# Reading the interface of an endosialidase minibinder

The target is an endosialidase from Eubacteriales.

Target sequence: MAIVKEGIILENDNTLSFGDYIRADKLKVEDFKVNDDTYKVRTHKEVTRLSKDGTLVLETVPGATVHNFKVGDKIITFSMEGNGGTQVTLELEPGFHYSVYVDDVNLGKIKANLSGKINFSVELSERPQDIKIEKHL

Starting minibinder: MLTEEEKQNVLKRARRKNSELKSLKDIELLSYHKSDGGVSAYVRSKVDGEYYFVFYDGDWDPDD

Predicted structure:
């Protein structure tokens, strides 16, 4: 129930949920279509990775489950669960600064690098934590 | 010990997090763990001092 055994699903609110960090063996979904976009997922205890049309969108090391992943113009929201200290990599826009919130606690402001990525760490458990990423102009 | 090929693949995964990492000279491998599922590595960027967790398993590539 807390993990996504299919690897990735489209929720009723049109957000994506993906990842099964409990698996010892890898689960790979190569051709999950939403409108004109093709998503790929790789997930198990060592990694969860989502790509869209060949570009990395989100990666966790080690693996995690991501719920209700929603990308707005200036705000990205999702919740996560997993097993311990986890680094999250997220595709954003190069050169902009973003605030990262975990359960409404501001972890600080991070500048997206030249490839448009930010990286941050979170201590995960089976109790999902709410993540918000807010773009600053 | 990681082979040269395994080190290059760690660099490839780190480059997906920071494209300014151009060669093995740009990273410091702080620790690693090899398993049947692949290589987990903790690296420090010599370019900007950031730290990355990476995972490489050789047989999948979502960014083809």
């Amino acid at each position: 129930m807390a993990i996504v055994k299919e690897g990735i699903i489209l929720e009723n609110d049109n957000t994506l949920s993906f990842g099964d960090y409990i698996r010892a063996d890898k689960l790979k979904v190569e051709d999950f279509k939403v409108n004109d976009d093709t998503y790929k997922v790789r997930t198990h205890k060592e990694v969860t990775r989502l790509s869209k049309d060949g570009t990395l969108v989100l990666e966790t090391v080690p693996g995690a489950t991501v719920h209700n992943f929603k990308v707005g113009d200036k705000i990205i929201t999702f919740s996560m669960e997993g097993n311990g200290g986890t680094q999250v990599t997220l595709e954003l826009e190069p050169g902009f600064h973003y605030s990262v919130y975990v359960d409404d606690v501001n972890l600080g402001k991070i500048k997206a690098n030249l490839s448009g990525k930010i990286n941050f760490s979170v201590e995960l458990s089976e109790r999902p934590q709410d993540i918000k990423i807010e773009k600053h102009l | 010990m990681l082979t040269e090929e395994e080190k290059q693949n760690v660099l490839k995964r780190a480059r997906r997090k920071n494209s300014e990492l151009k060669s093995l000279k740009d990273i410091e491998l702080l620790s690693y763990h090899k398993s049947d599922g692949g290589v987990s590595a903790y690296v420090r960027s010599k370019v900007d001092g950031e730290y990355y967790f990476v995972f490489y398993d050789g047989d999948w590539d979502p960014d083809d």

Every structure and outcome here comes from computation, and none is measured in an assay.

## The third strand and the helix region

Q: True or false: the binder swap F55→L would cost some predicted binding.

A: True, and the predicted loss is large. Binder F55, on the third strand, lies against target H44, E46, V47 and V61. With leucine, the binder cannot be placed reliably. Leucine is also hydrophobic, so this patch may need the breadth of a flat ring.

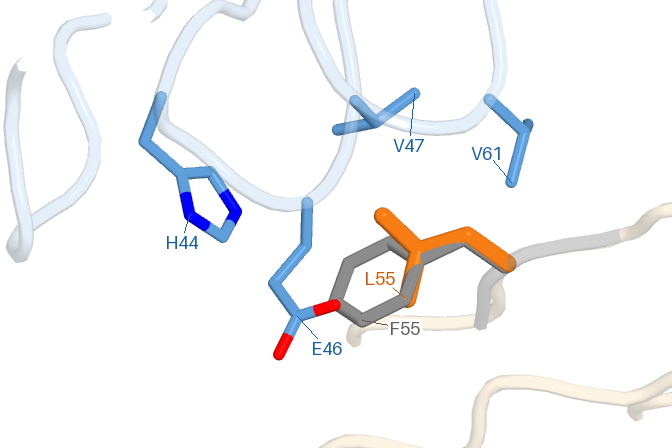
F55→L overlaid on the earlier pose, with the old side chain gray, the new one orange, and target H44, E46, V47 and V61 blue. Dashes in these pictures mark polar contacts in a single prediction; the text goes by what most predictions agree on, which may be fewer bonds.

Q: Does K17→Y/Y52→H leave binding intact?

A: No, it severely impairs predicted binding. Binder K17, on the helix, forms a salt bridge with target E59 and a hydrogen bond with T89, while binder Y52 rests on target N119. The variant has no dependable binding arrangement. Losing the charge pair is a plausible cause, but either swap could be responsible.

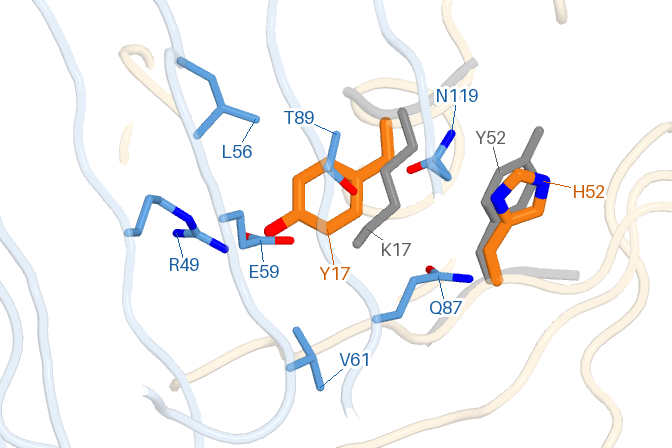
K17→Y/Y52→H overlaid on the earlier pose, near target E59, T89 and N119.

Q: Is the interaction likely to be reinforced by E20→V?

A: No, it is predicted to stay about as it is. Binder E20, in a loop, leans on target L114, whereas valine finds no lasting partner. That contact appears dispensable, and the starting sequence remains the best design so far.

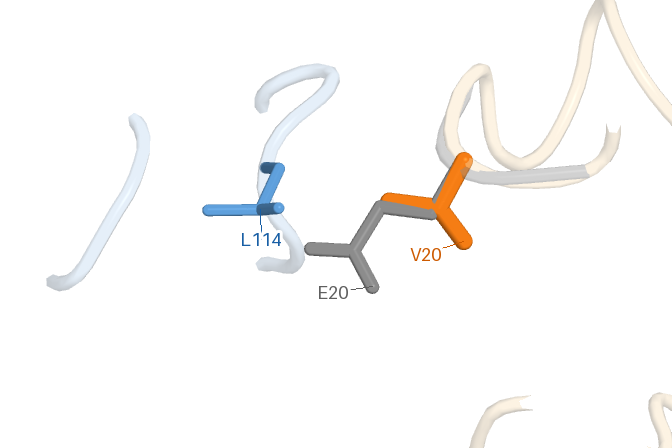
E20→V beside target L114.

Q: Is the Y52→F variant predicted to be the better binder?

A: Yes, it is predicted better. The ring still rests on target N119 without its hydroxyl. Elsewhere, binder R16 gains a hydrogen bond to the backbone of target G54, binder E50 gains one to target N119, and binder D64 forms a salt bridge with target R42. Removing the hydroxyl may let the interface settle more favorably. F52 is carried forward.

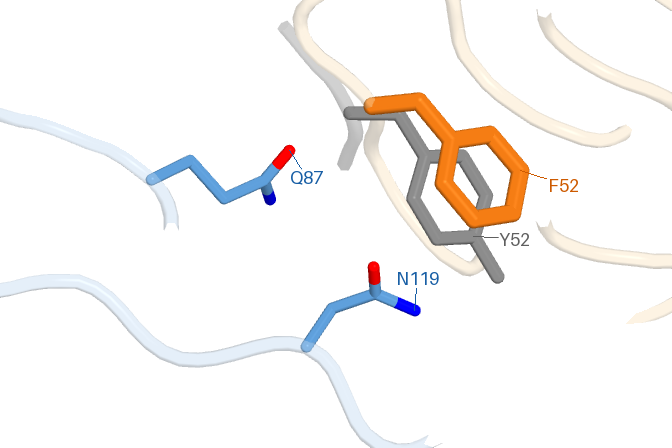
Y52→F beside target Q87 and N119.

Q: Does R16→F/N18→L help or hurt?

A: It hurts predicted binding badly. Binder R16 lies against target L56 and bonds to the G54 backbone, and phenylalanine does neither. Binder position 18 only grazes the target before and after, but neighboring K17 and S19 lose hydrogen bonds to target N113 and S115. New salt bridges from the binder's tail do not make up the difference. This polar stretch seems to matter, though the swaps cannot be judged separately.

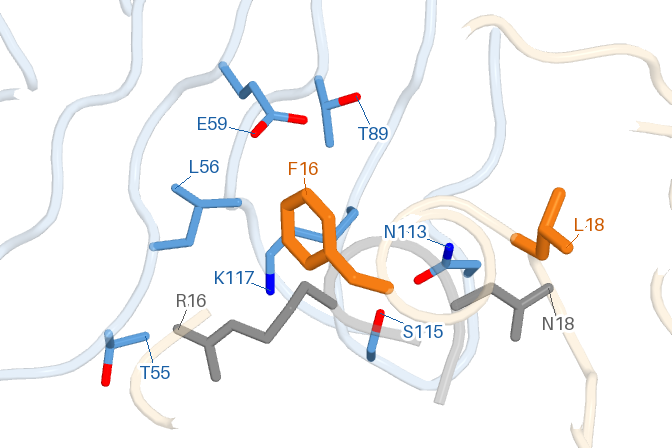
R16→F/N18→L near target L56, N113 and S115.

## The tail and the strand leading into it

Q: True or false: D61→E would cost the binder some of its binding.

A: True, much of the predicted binding is lost. Binder D61, in the tail loop, has no persistent contact with the target, yet lengthening it by one carbon leaves the binder's placement uncertain. The contacts do not explain this.

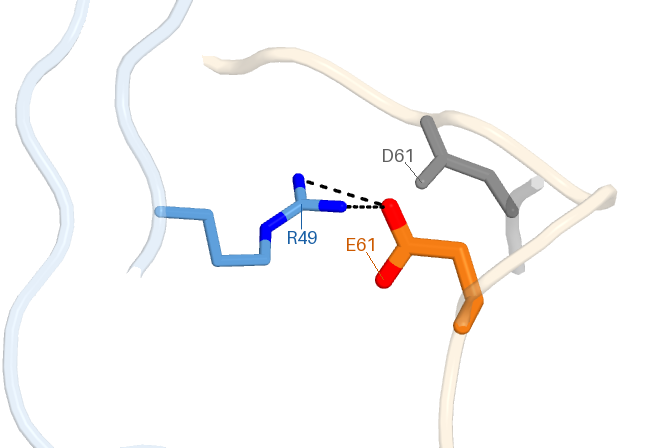
D61→E near target R49.

Q: Does D61→F leave binding intact?

A: No, modelled binding is greatly impaired. Unlike aspartate, the ring reaches target R49, L56, E59 and K117. But the binder shifts, breaking the salt bridge from its R13 to target E59 and the hydrogen bond from its R16 to target G54. Aspartate may help shape the tail, and added contacts need not make a better design.

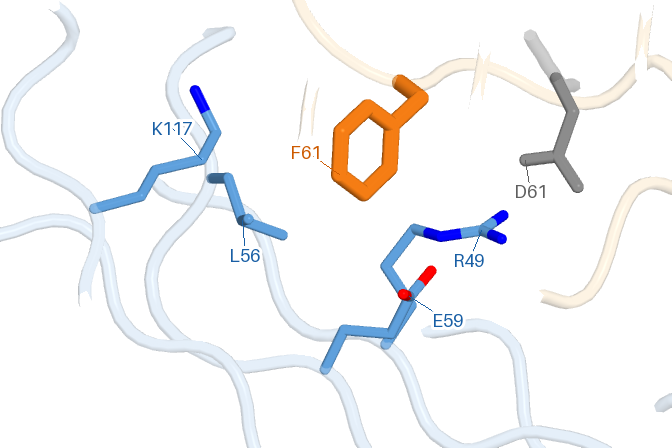
D61→F near target R49, L56, E59 and K117, with the old binder overlaid on the new pose.

Q: Is the interaction likely to be reinforced by F52→Q?

A: No, it is predicted to be severely undermined. The binder ring that lies on target N119 becomes a flexible polar side chain, and no convincing complex emerges. Although asparagine is polar, its flat amide may be better matched here by a ring.

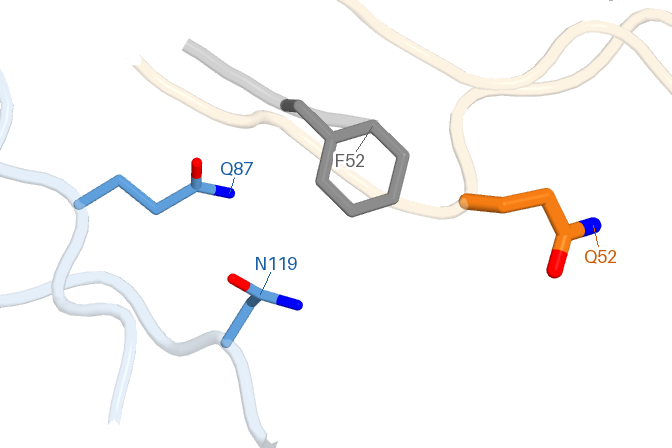
F52→Q overlaid on the earlier pose, beside target Q87 and N119.

Q: Is the W60→E/D61→Q variant predicted to be the better binder?

A: No, it is predicted far worse. Binder W60 spreads across target K26, K28, R42, H44 and V47, and glutamate trades that for a salt bridge with target R49. Binder position 61 still holds nothing steadily. It is tempting to blame the missing tryptophan, but both earlier swaps at D61 are very costly alone, so D61→Q could account for the drop.

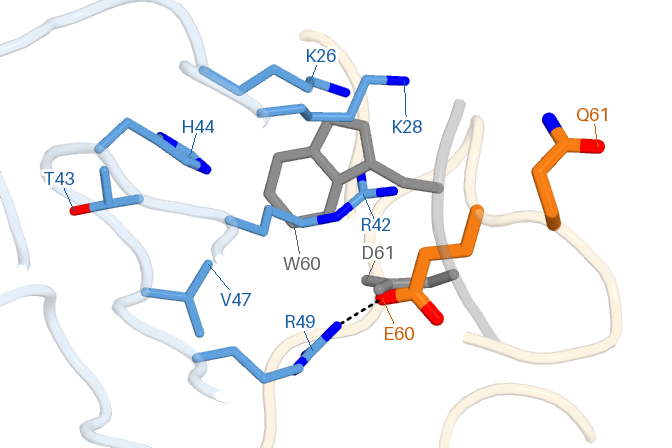
W60→E/D61→Q near target K26, K28, R42, H44, V47 and R49.

Q: Does F55→I help or hurt?

A: It hurts, with a large predicted loss. Binder F55 covers target H44, E46, V47 and V61 and makes a backbone hydrogen bond with R49. Isoleucine, like leucine, leaves the binder without a reliable position, which strengthens the inference that hydrophobicity alone is insufficient here.

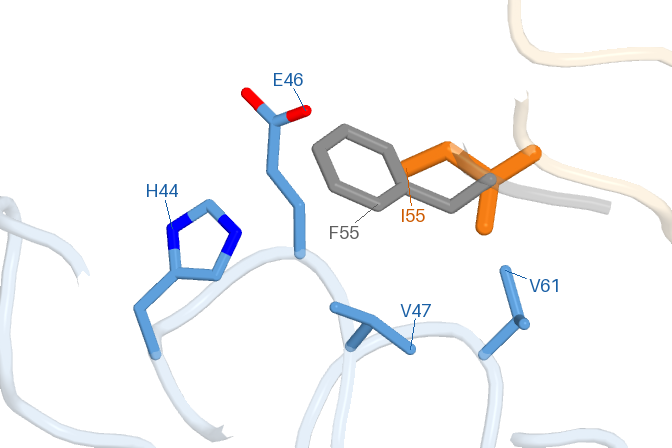
F55→I among target H44, E46, V47 and V61.

Q: True or false: F52→M would cost the binder some of its binding.

A: True, predicted binding falls, though less than with glutamine. Methionine gives up the ring's contact with target N119 and only brushes Q87. Farther off, binder S35 loses its hydrogen bond to target E46. A flexible nonpolar chain seems only a partial substitute for the ring.

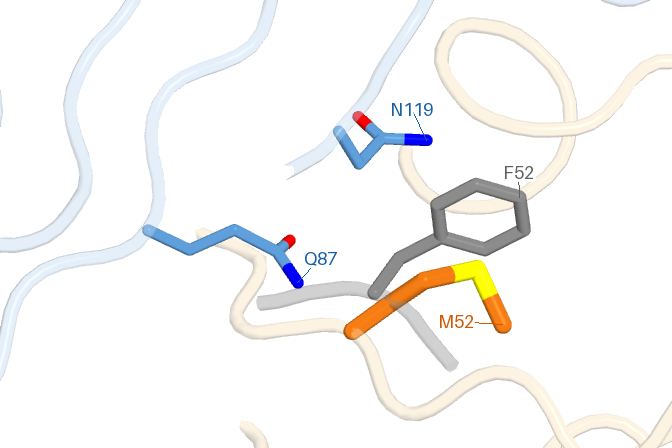
F52→M beside target Q87 and N119.

## Across the sheet and the helix

Q: Does S35→Q leave binding intact?

A: No, predicted binding is sharply impaired. Binder S35, on the first strand, hydrogen bonds to target E46, and with glutamine the complex becomes uncertain. Glutamine can also donate a hydrogen bond, so its extra length may be the difficulty.

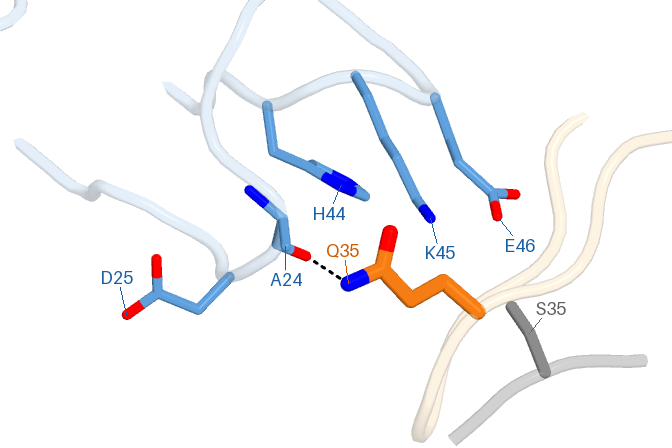
S35→Q near target H44, K45 and E46.

Q: Is the interaction likely to be reinforced by R13→G?

A: No, it is expected to remain much the same. Binder R13, on the helix, pairs with target E59 but also presses against the positively charged target R49. Glycine removes both attraction and repulsion, which may roughly cancel, and binder R16 takes over the contact with target R49. The swap is not kept.

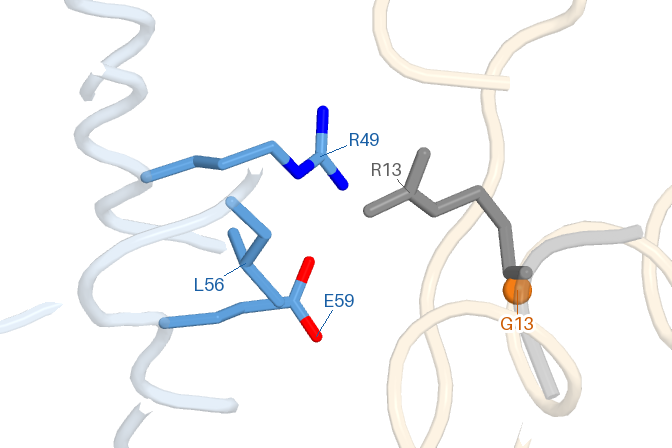
R13→G near target R49, L56 and E59.

Q: Is the H33→K/F55→S variant predicted to be the better binder?

A: No, it is predicted much worse. Binder H33, on the first strand, has no regular target partner, while serine removes the ring covering target H44, E46, V47 and V61. The variant has no trustworthy placement. The single swaps at binder F55 make the lost ring the likelier cause, without clearing H33→K.

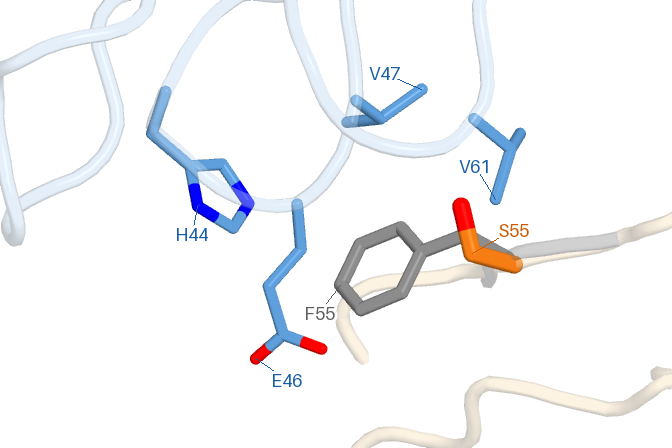
F55→S overlaid on the earlier pose, among target H44, E46, V47 and V61.

Q: Does F53→A help or hurt?

A: It helps, with a large predicted gain. On the binder's third strand, alanine still touches target V61 and Q87, although the backbone hydrogen bonds from binder positions 51 and 53 to Q87 disappear. Binder K17 now nestles against target L56 and E59, and binder H33 replaces S35 in bonding to target E46. The ring may have been too bulky for close seating. A53 joins F52 in the best design so far.

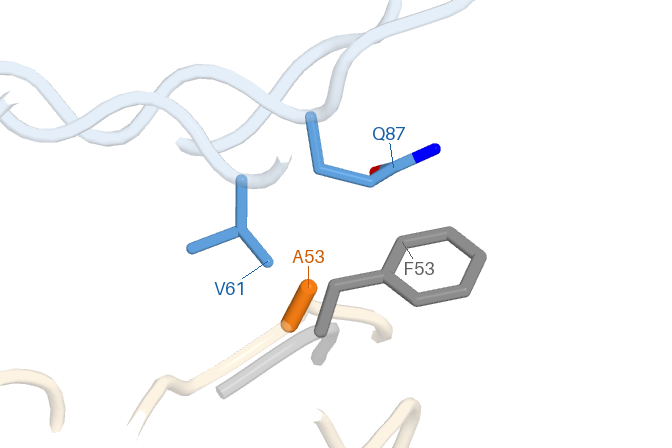
F53→A beside target V61 and Q87.

## The loops and the surrounding surface

Q: True or false: W60→D/D64→T would cost the binder some of its binding.

A: False, predicted binding is retained. Aspartate abandons binder W60's broad contact. Threonine gives up binder D64's salt bridges with target K40 and R42, but lies against those residues, hydrogen bonds to target K28, and removes a negative charge near target E30. The swaps may offset each other, so tryptophan is not indispensable in this setting. Neither is carried forward.

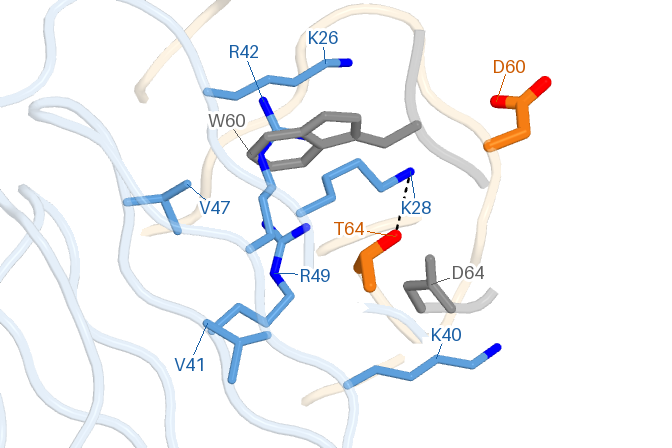
W60→D/D64→T near target K26, K28, K40, R42 and R49.

Q: Does K17→D leave binding intact?

A: No, predicted binding suffers heavily. Binder K17 lies along target L56, E59 and T89, with a salt bridge to E59 and a hydrogen bond to T89. With aspartate, the binder finds no reliable seat. A short acid probably cannot span this surface and would be repelled by target E59.

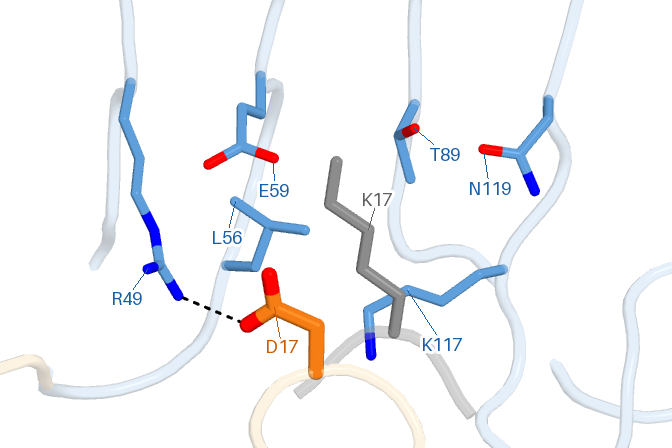
K17→D near target L56, E59 and T89.

Q: Is the interaction likely to be reinforced by G37→L/G58→P?

A: Yes, it is predicted to be reinforced. Neither of these binder loop glycines holds the target, but the new leucine reaches target K26, H44, K45 and E46, whose side chains offer carbon surface despite their polar groups. Binder S35 also takes back the bond to target E46 from binder H33. Proline makes no lasting contact, though it may stiffen the tail. The credit cannot be divided, and both swaps are kept.

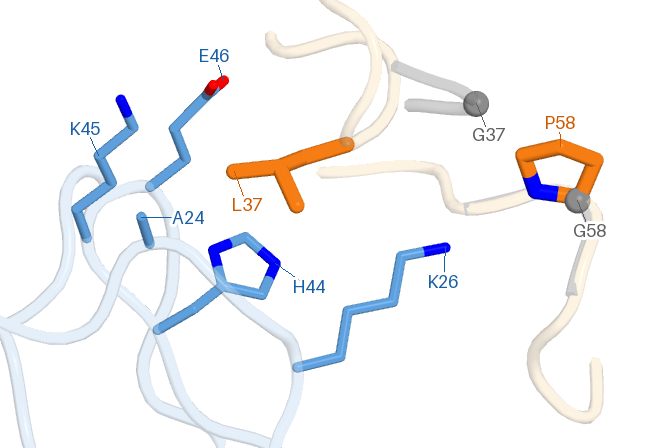
G37→L/G58→P with target K26, H44, K45 and E46, the old binder overlaid on the new pose.

Q: Is the E4→K/Y42→F variant predicted to be the better binder?

A: No, it is predicted comparable. Binder position 4, on the helix, has no stable target partner with either charge. Binder position 42, on the second strand, rests on target Q87 with or without its hydroxyl. Neither swap is kept.

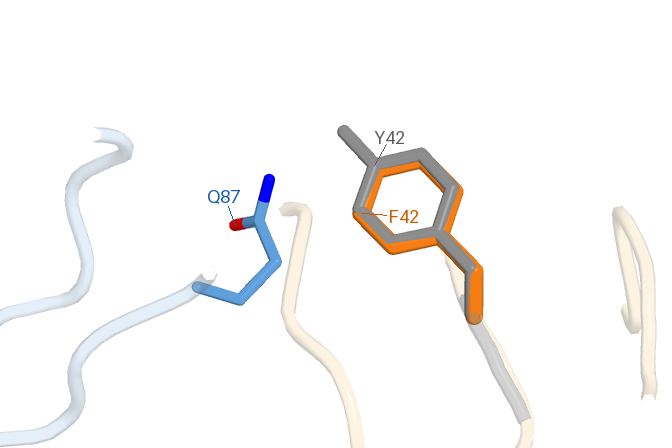
Y42→F beside target Q87.

## The whole interface

The best design overall carries G37→L/Y52→F/F53→A/G58→P and is predicted to bind far better than the start.

Final sequence: MLTEEEKQNVLKRARRKNSELKSLKDIELLSYHKSDLGVSAYVRSKVDGEYFAVFYDPDWDPDD

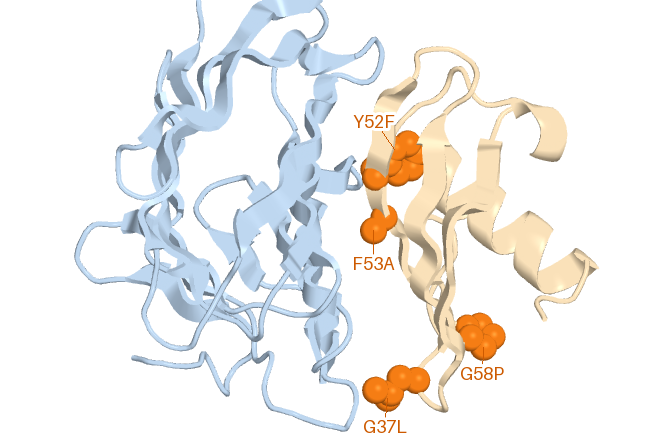
The final complex, with the target pale blue, the binder pale orange, and side chains that differ from the start as orange spheres.

The predictions favor a binder whose third strand offers phenylalanine at 55 to the target patch of H44, E46 and V47, phenylalanine at 52 to target N119, and a small alanine at 53 to target V61 and Q87. On the helix, they favor a long, positive lysine at 17 facing target E59 and T89. They also favor a short serine at binder position 35 near target E46, aspartate at binder position 61 despite its lack of steady contact, and binder L37 and P58 as a pair.

Binder positions 13 and 20 tolerate the swaps tried, as do 4 with 42 and 60 with 64. The predictions argue against removing the binder's rings at 52 or 55, reversing the charge at 17, lengthening 35, replacing D61, or making 16 and 18 hydrophobic together.